# Substitutions in a minibinder against a Bacillaceae glutaredoxin

Target, glutaredoxin from Bacillaceae: MILTFYTKVDCPLCDKAKRKLQELQQDLNFTIEEKDIYQDDALLEKYQLMIPVVEHEGEMLAYGQVVKEEVRKRLLEKIR

Starting minibinder: PSLMARILRKKRRKLFNIGKELRSVFTKLFVIVDSGIASPEIKEAYERTKEIMKIIIAEYFKVLAEEEKHQ

Predicted structure:
Amino acid sequence: MILTFYTKVDCPLCDKAKRKLQELQQDLNFTIEEKDIYQDDALLEKYQLMIPVVEHEGEMLAYGQVVKEEVRKRLLEKIR
Amino acid sequence: PSLMARILRKKRRKLFNIGKELRSVFTKLFVIVDSGIASPEIKEAYERTKEIMKIIIAEYFKVLAEEEKHQ
Repeated sequence: MILTFYTKVDCPLCDKAKRKLQELQQDLNFTIEEKDIYQDDALLEKYQLMIPVVEHEGEMLAYGQVVKEEVRKRLLEKIR
Repeated sequence: PSLMARILRKKRRKLFNIGKELRSVFTKLFVIVDSGIASPEIKEAYERTKEIMKIIIAEYFKVLAEEEKHQ
């Protein structure tokens, strides 16, 4: 399972969200693929008001203030 | 572009600029709250700003979708 994490440098919300995803990795088996939205104009246009954004297979799981237990719930719904 | 598309583009750009200002405030309040020194009043301001930002983001994308219909 690969989660896409849309982020940028110098983003306190993004730093906090990344730490919460890393905490989830202790209990759940997934890989984090980081994408810096400032490296792609299409990503910047789509996500700059929303970052950080957590996606799986094109489905947005969380954005802005990422709540660890909400992400856990969404991930558990995908594991069967 | 149609007259309606130009009107919607103007509205979308205004909403985007409002969104940028709200995000600046939201991020600054987040730093205070995350540091552990925020009063209950500042925590409330943070939560309310977060909800306002969600409304503006939703309206922005709604207007964007409507703009695309009139291209």

All structures and binding outcomes here are computed predictions, and none was measured experimentally.

Trial 1. F61Y added a hydroxyl to a ring in the binder's second helix that rested against target M50. The calculation disfavored it, and the starting design remained the parent. No reliable pose emerged, so contacts cannot explain the loss.

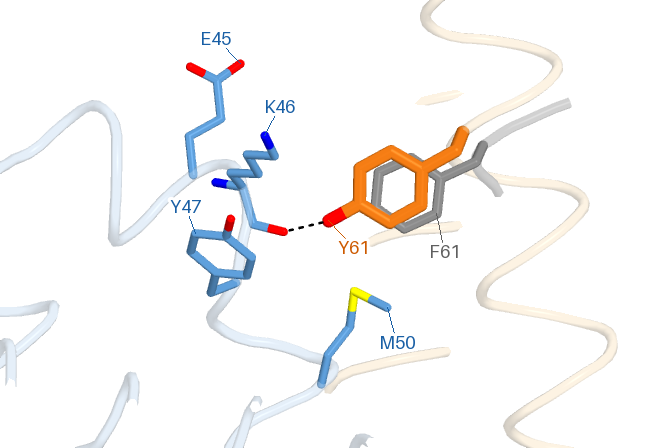
F61Y near target K46 and M50, with the old side chain gray, the new one orange and target residues blue. Here and below, any dashes link polar atoms that lie close in one sampled model; only those that persist from model to model count as bonds in the text.

Trial 2. Y46F, also in helix 2, removed the hydroxyl from a tyrosine that packed against and hydrogen-bonded to target Q65. Predicted affinity increased, and this variant became the parent. F46 kept the packing without the bond, suggesting that the ring was the useful part.

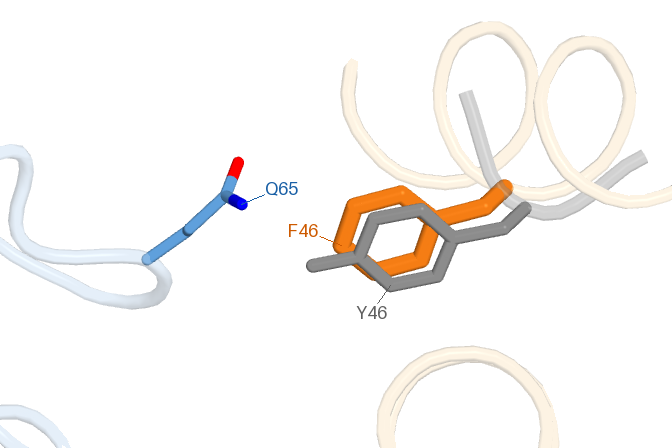
Y46F beside target Q65.

Trial 3. E47Q+I57F changed two helix 2 residues, a glutamate that grazed target Q65 and an isoleucine lying against target L49 and M50. The variant was a much poorer predicted binder and could not be placed confidently. The larger ring may have crowded that hydrophobic patch, though neither substitution was tested alone.

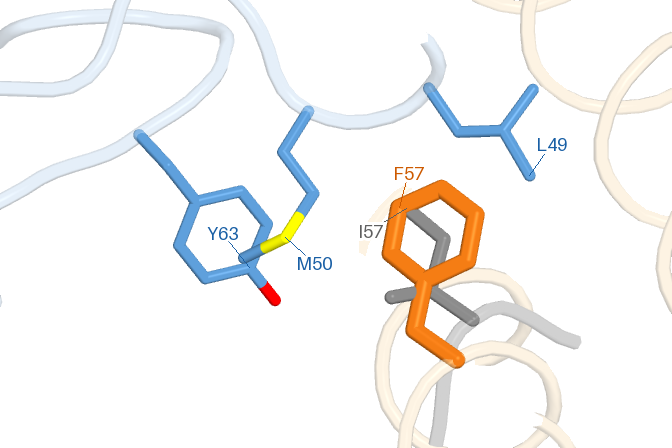
I57F with target L49, M50 and Y63.

Trial 4. F26V+D34Y altered helix 1, where F26 touched target L13 and D34 packed and formed a salt bridge with target K16. The pair was strongly disfavored, with no dependable pose. Reduced hydrophobic bulk, the missing negative charge or both could have been responsible.

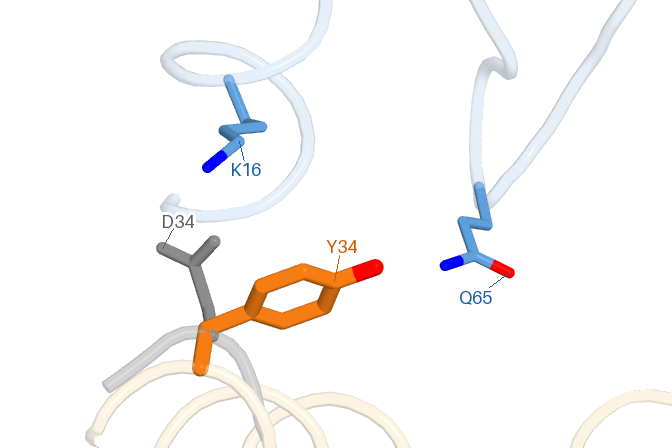
D34Y near target K16 and Q65, with the variant laid onto the parent's pose.

Trial 5. R23M replaced a helix 1 arginine that lay against target L49 and I51 and hydrogen-bonded to the I51 backbone. Predicted affinity decreased sharply, and the binder's placement became uncertain. Methionine offers a long nonpolar chain but cannot donate a side-chain hydrogen bond, which this site probably needs.

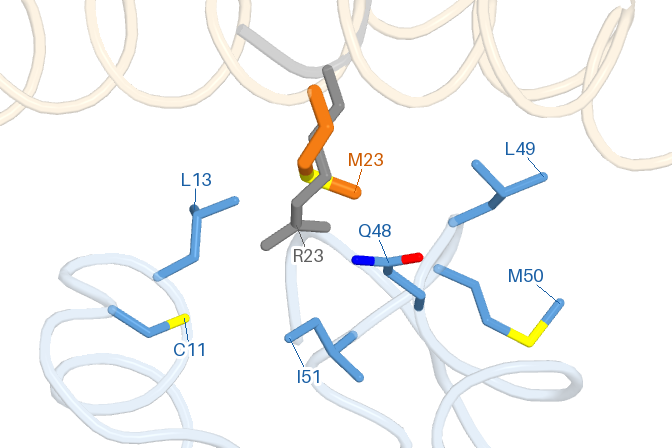
R23M among target L49, M50 and I51.

Trial 6. T27F enlarged a small helix 1 residue in contact with target P12. It was predicted to be very damaging. No trustworthy complex was obtained, but a phenyl ring may simply not fit so close to the rigid proline.

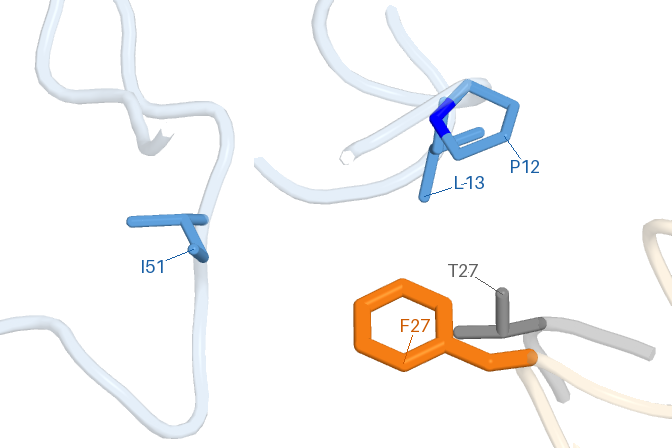
T27F near target P12, L13 and I51.

Trial 7. F16E+F30E put acids in place of two helix 1 rings, F16 on target L49 and F30 on target P12, L13 and K16. The calculation heavily disfavored the pair and gave no reliable pose. Burying charges against largely nonpolar surfaces was probably costly, although the two effects cannot be separated.

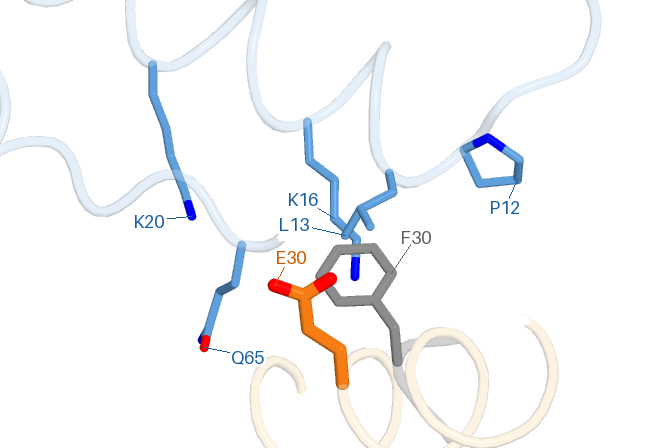
F30E with target P12, L13 and K16.

Trial 8. K50F replaced a helix 2 lysine that hydrogen-bonded to target Q65. The result was a better predicted binder and became the parent, carrying Y46F+K50F. F50 spread across target Y63, G64 and Q65, where glycine's lack of a side chain plausibly leaves room for a flat ring. Elsewhere, binder K20 reached target L49, binder R23 bonded to that residue's backbone, and binder F26 met target G64. Binder V31 and D34 stopped packing against target P12 and K16, respectively.

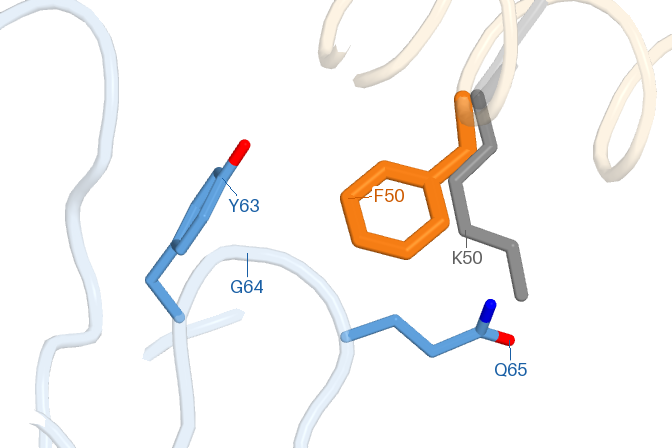
K50F against target Y63, G64 and Q65.

Trial 9. I57N put a polar amide where isoleucine had rested on target L49 and M50. Predicted affinity fell steeply. N57 hydrogen-bonded to the target L49 backbone, which apparently did not repay the lost hydrophobic packing.

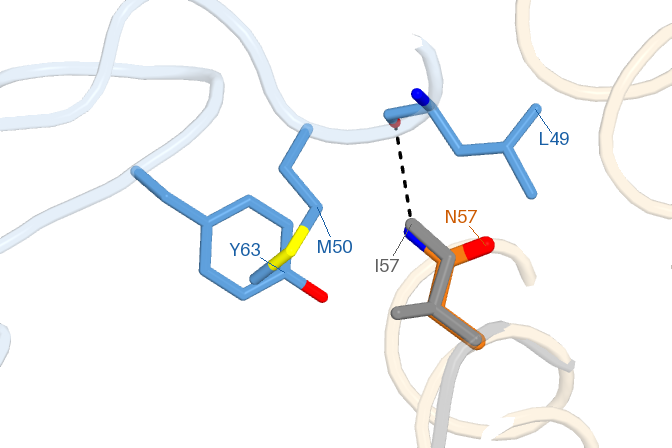
I57N beside target L49, M50 and Y63.

Trial 10. R23T shortened the arginine that now packed against target L49 and I51 and bonded to both backbones. This was strongly disfavored. T23 retained only the bond to L49, and binder D34 lost its salt bridge to target K16. Together with R23M, this suggests that the position needs both reach and hydrogen-bond donors.

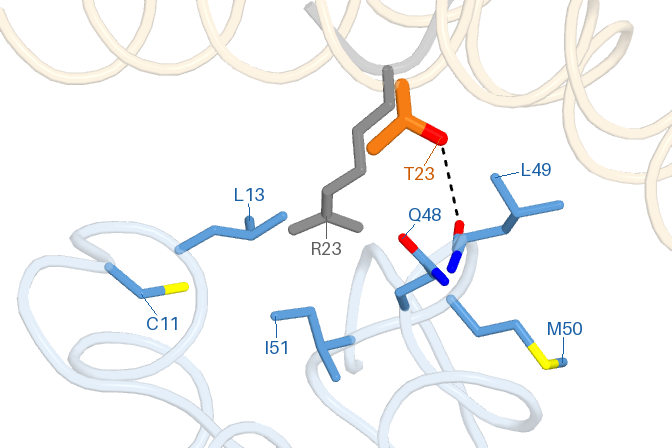
R23T near target L49, M50 and I51.

Trial 11. F16L exchanged the ring lying on target Q48 and L49 for a smaller aliphatic group. It was predicted to be tolerated, with essentially no change, and the parent was kept. L16 touched the same residues, so aromaticity seems unnecessary here. Binder V31 regained target P12, while binder K20 lost target L49 and binder F26 lost target G64.

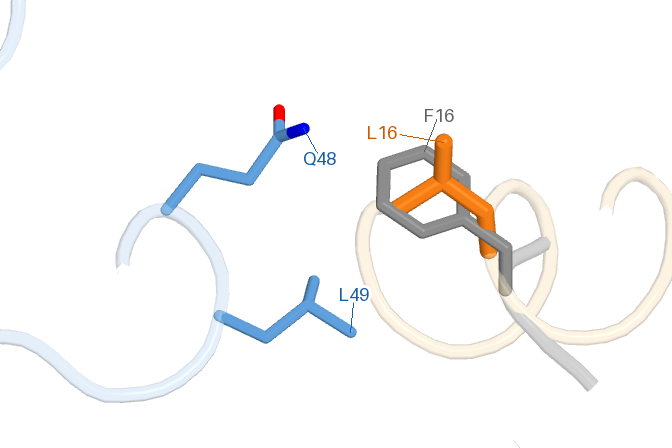
F16L against target Q48 and L49.

Trial 12. R23N+F30A shortened both the arginine bonded to target L49 and I51 and the residue covering target P12, L13 and K16. A far poorer predicted binder resulted, without a credible pose. Asparagine probably lacked reach and alanine bulk, but their shares in the loss are unknown.

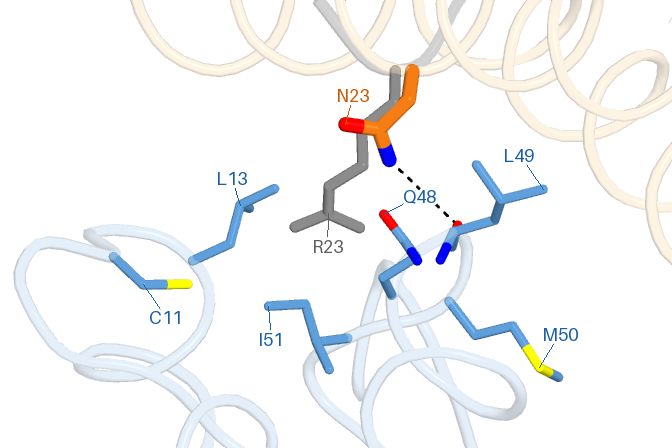
R23N with target L49, M50 and I51.

Trial 13. R23W+F30G placed an indole at the position facing target L49 and I51 and removed the side chain over target P12, L13 and K16. Predicted affinity decreased greatly, and the pose was unresolved. Tryptophan may not reproduce arginine's bonding geometry, while glycine gives up packing and tends to destabilize helices.

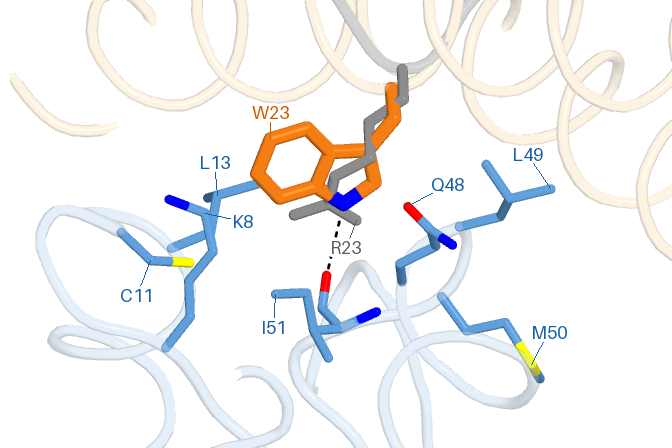
R23W among target C11, L13, L49 and I51.

Trial 14. F50Y+K54I modified the ring on target Y63, G64 and Q65 and a helix 2 lysine touching Y63. The combination was predicted to be highly damaging. Y50 bonded to the Q65 backbone but left Y63 and G64, while I54 stayed on Y63, joined by binder I57. Binder F26 lost target G64, and binder E47 lost a hydrogen bond to target Q65. The hydroxyl may have displaced the ring, though K54I could also have contributed.

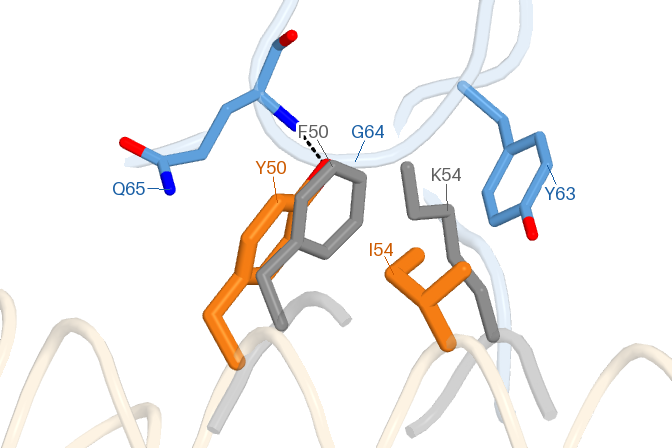
F50Y+K54I beside target Y63, G64 and Q65.

Trial 15. E47D+F50T trimmed the glutamate bonded to target Q65 and the ring spanning target Y63 to Q65. The calculation disfavored this by a wide margin. D47 made no lasting contact and T50 only brushed Q65. Packing also disappeared between binder R23 and target L49, and between binder F26 and target G64. Both replacements were probably too short to engage the loop.

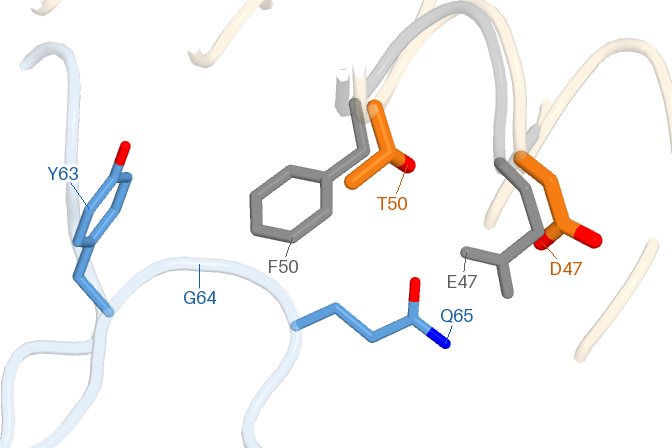
E47D+F50T near target Y63, G64 and Q65.

Trial 16. G19Y introduced a large side chain at a helix 1 glycine that scarcely met target L49. Predicted affinity dropped markedly. Y19 packed against L49 and bonded to its backbone, and binder I57 reached target Y63. However, binder F16 and R23 lost their packing on target Q48 and I51, respectively, and the salt bridge to target K16 broke. The added bulk likely shifted the helix.

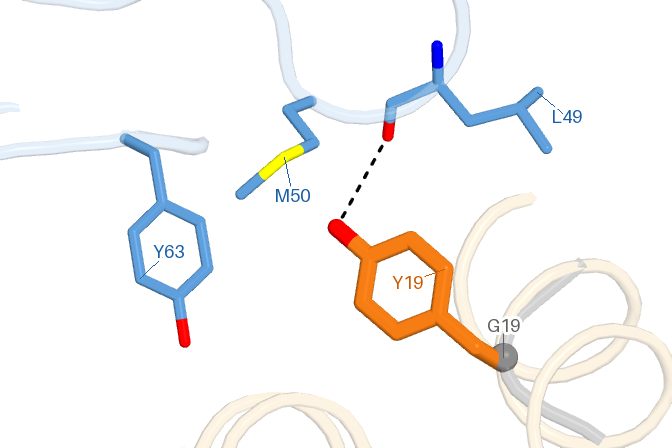
G19Y near target L49, M50 and Y63, with the parent laid onto the new pose.

Trial 17. F16Y+G19V added a hydroxyl to the ring on target Q48 and L49 and a branched side chain at the glycine beside L49. The variant was a poorer predicted binder. Y16 hydrogen-bonded to Q48, and both new residues touched L49. Binder F26 gained target Q65, binder I57 traded target L49 for Y63, and the salt bridge to target K16 vanished. Crowding at position 19 would fit the previous trial, but was not isolated here.

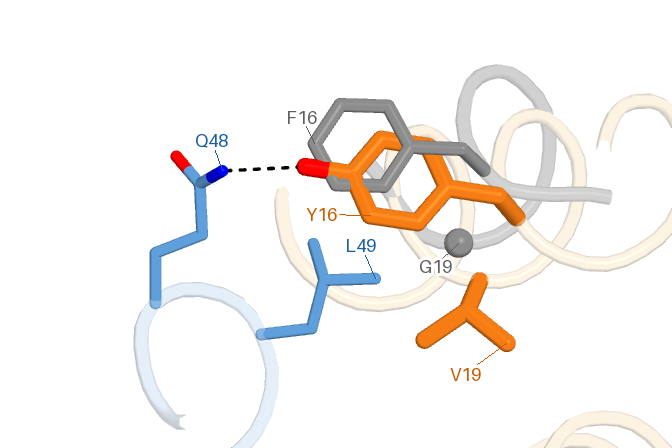
F16Y+G19V against target Q48 and L49.

Trial 18. K20M+F61Q replaced a helix 1 lysine touching target L49 and the helix 2 ring on target M50. The calculation favored the pair, and it was retained. M20 packed against target Q48 and L49, while Q61 kept the M50 contact and bonded to the target K46 backbone. Target E45 gained a salt bridge from binder R12 and a backbone hydrogen bond with binder Y60. Binder I57 reached target Y63, and binder F26 left target G64. Broader packing, the new polar contacts or both may explain the gain.

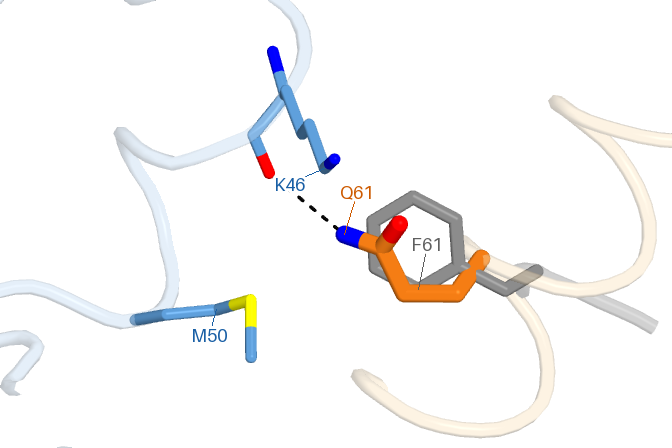
F61Q beside target K46 and M50.

The best design overall carried K20M+Y46F+K50F+F61Q and was a far better predicted binder than the start, with a confidently modelled interface.

Final sequence: PSLMARILRKKRRKLFNIGMELRSVFTKLFVIVDSGIASPEIKEAFERTFEIMKIIIAEYQKVLAEEEKHQ

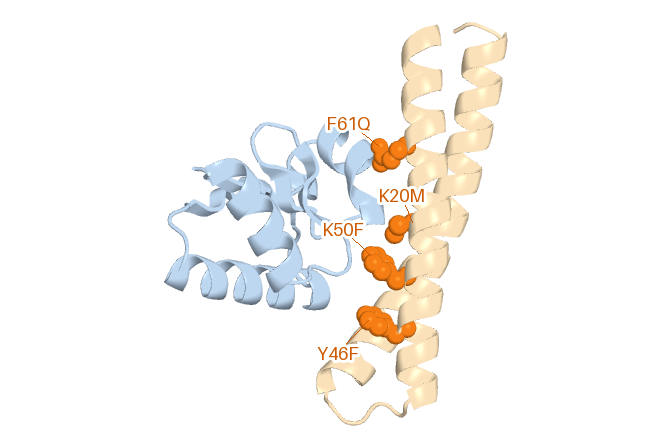
The final complex, with the target pale blue, the binder pale orange and side chains that differ from the start as orange spheres.

The predictions favor a binder that grips the target's L49, M50 and I51 stretch with both nonpolar packing and backbone hydrogen bonds. The firmest evidence is for arginine at binder position 23 and a hydrophobic isoleucine at 57. Nearby, binder position 16 accepts phenylalanine or leucine, and methionine at 20 with glutamine at 61 is favored as a pair. Along target Y63 to Q65, the predictions prefer phenylalanine at binder positions 46 and 50. Around target P12, L13 and K16, binder F26, F30 and the acidic D34 appear worth keeping, although they were changed only in double substitutions.

The predictions argue against bulky residues at binder positions 19 and 27, tyrosine at 61, and shrinking or charging the rings over target L13. They also caution against giving up packing for a hydrogen bond, since several variants gained such a bond while their predicted affinity decreased.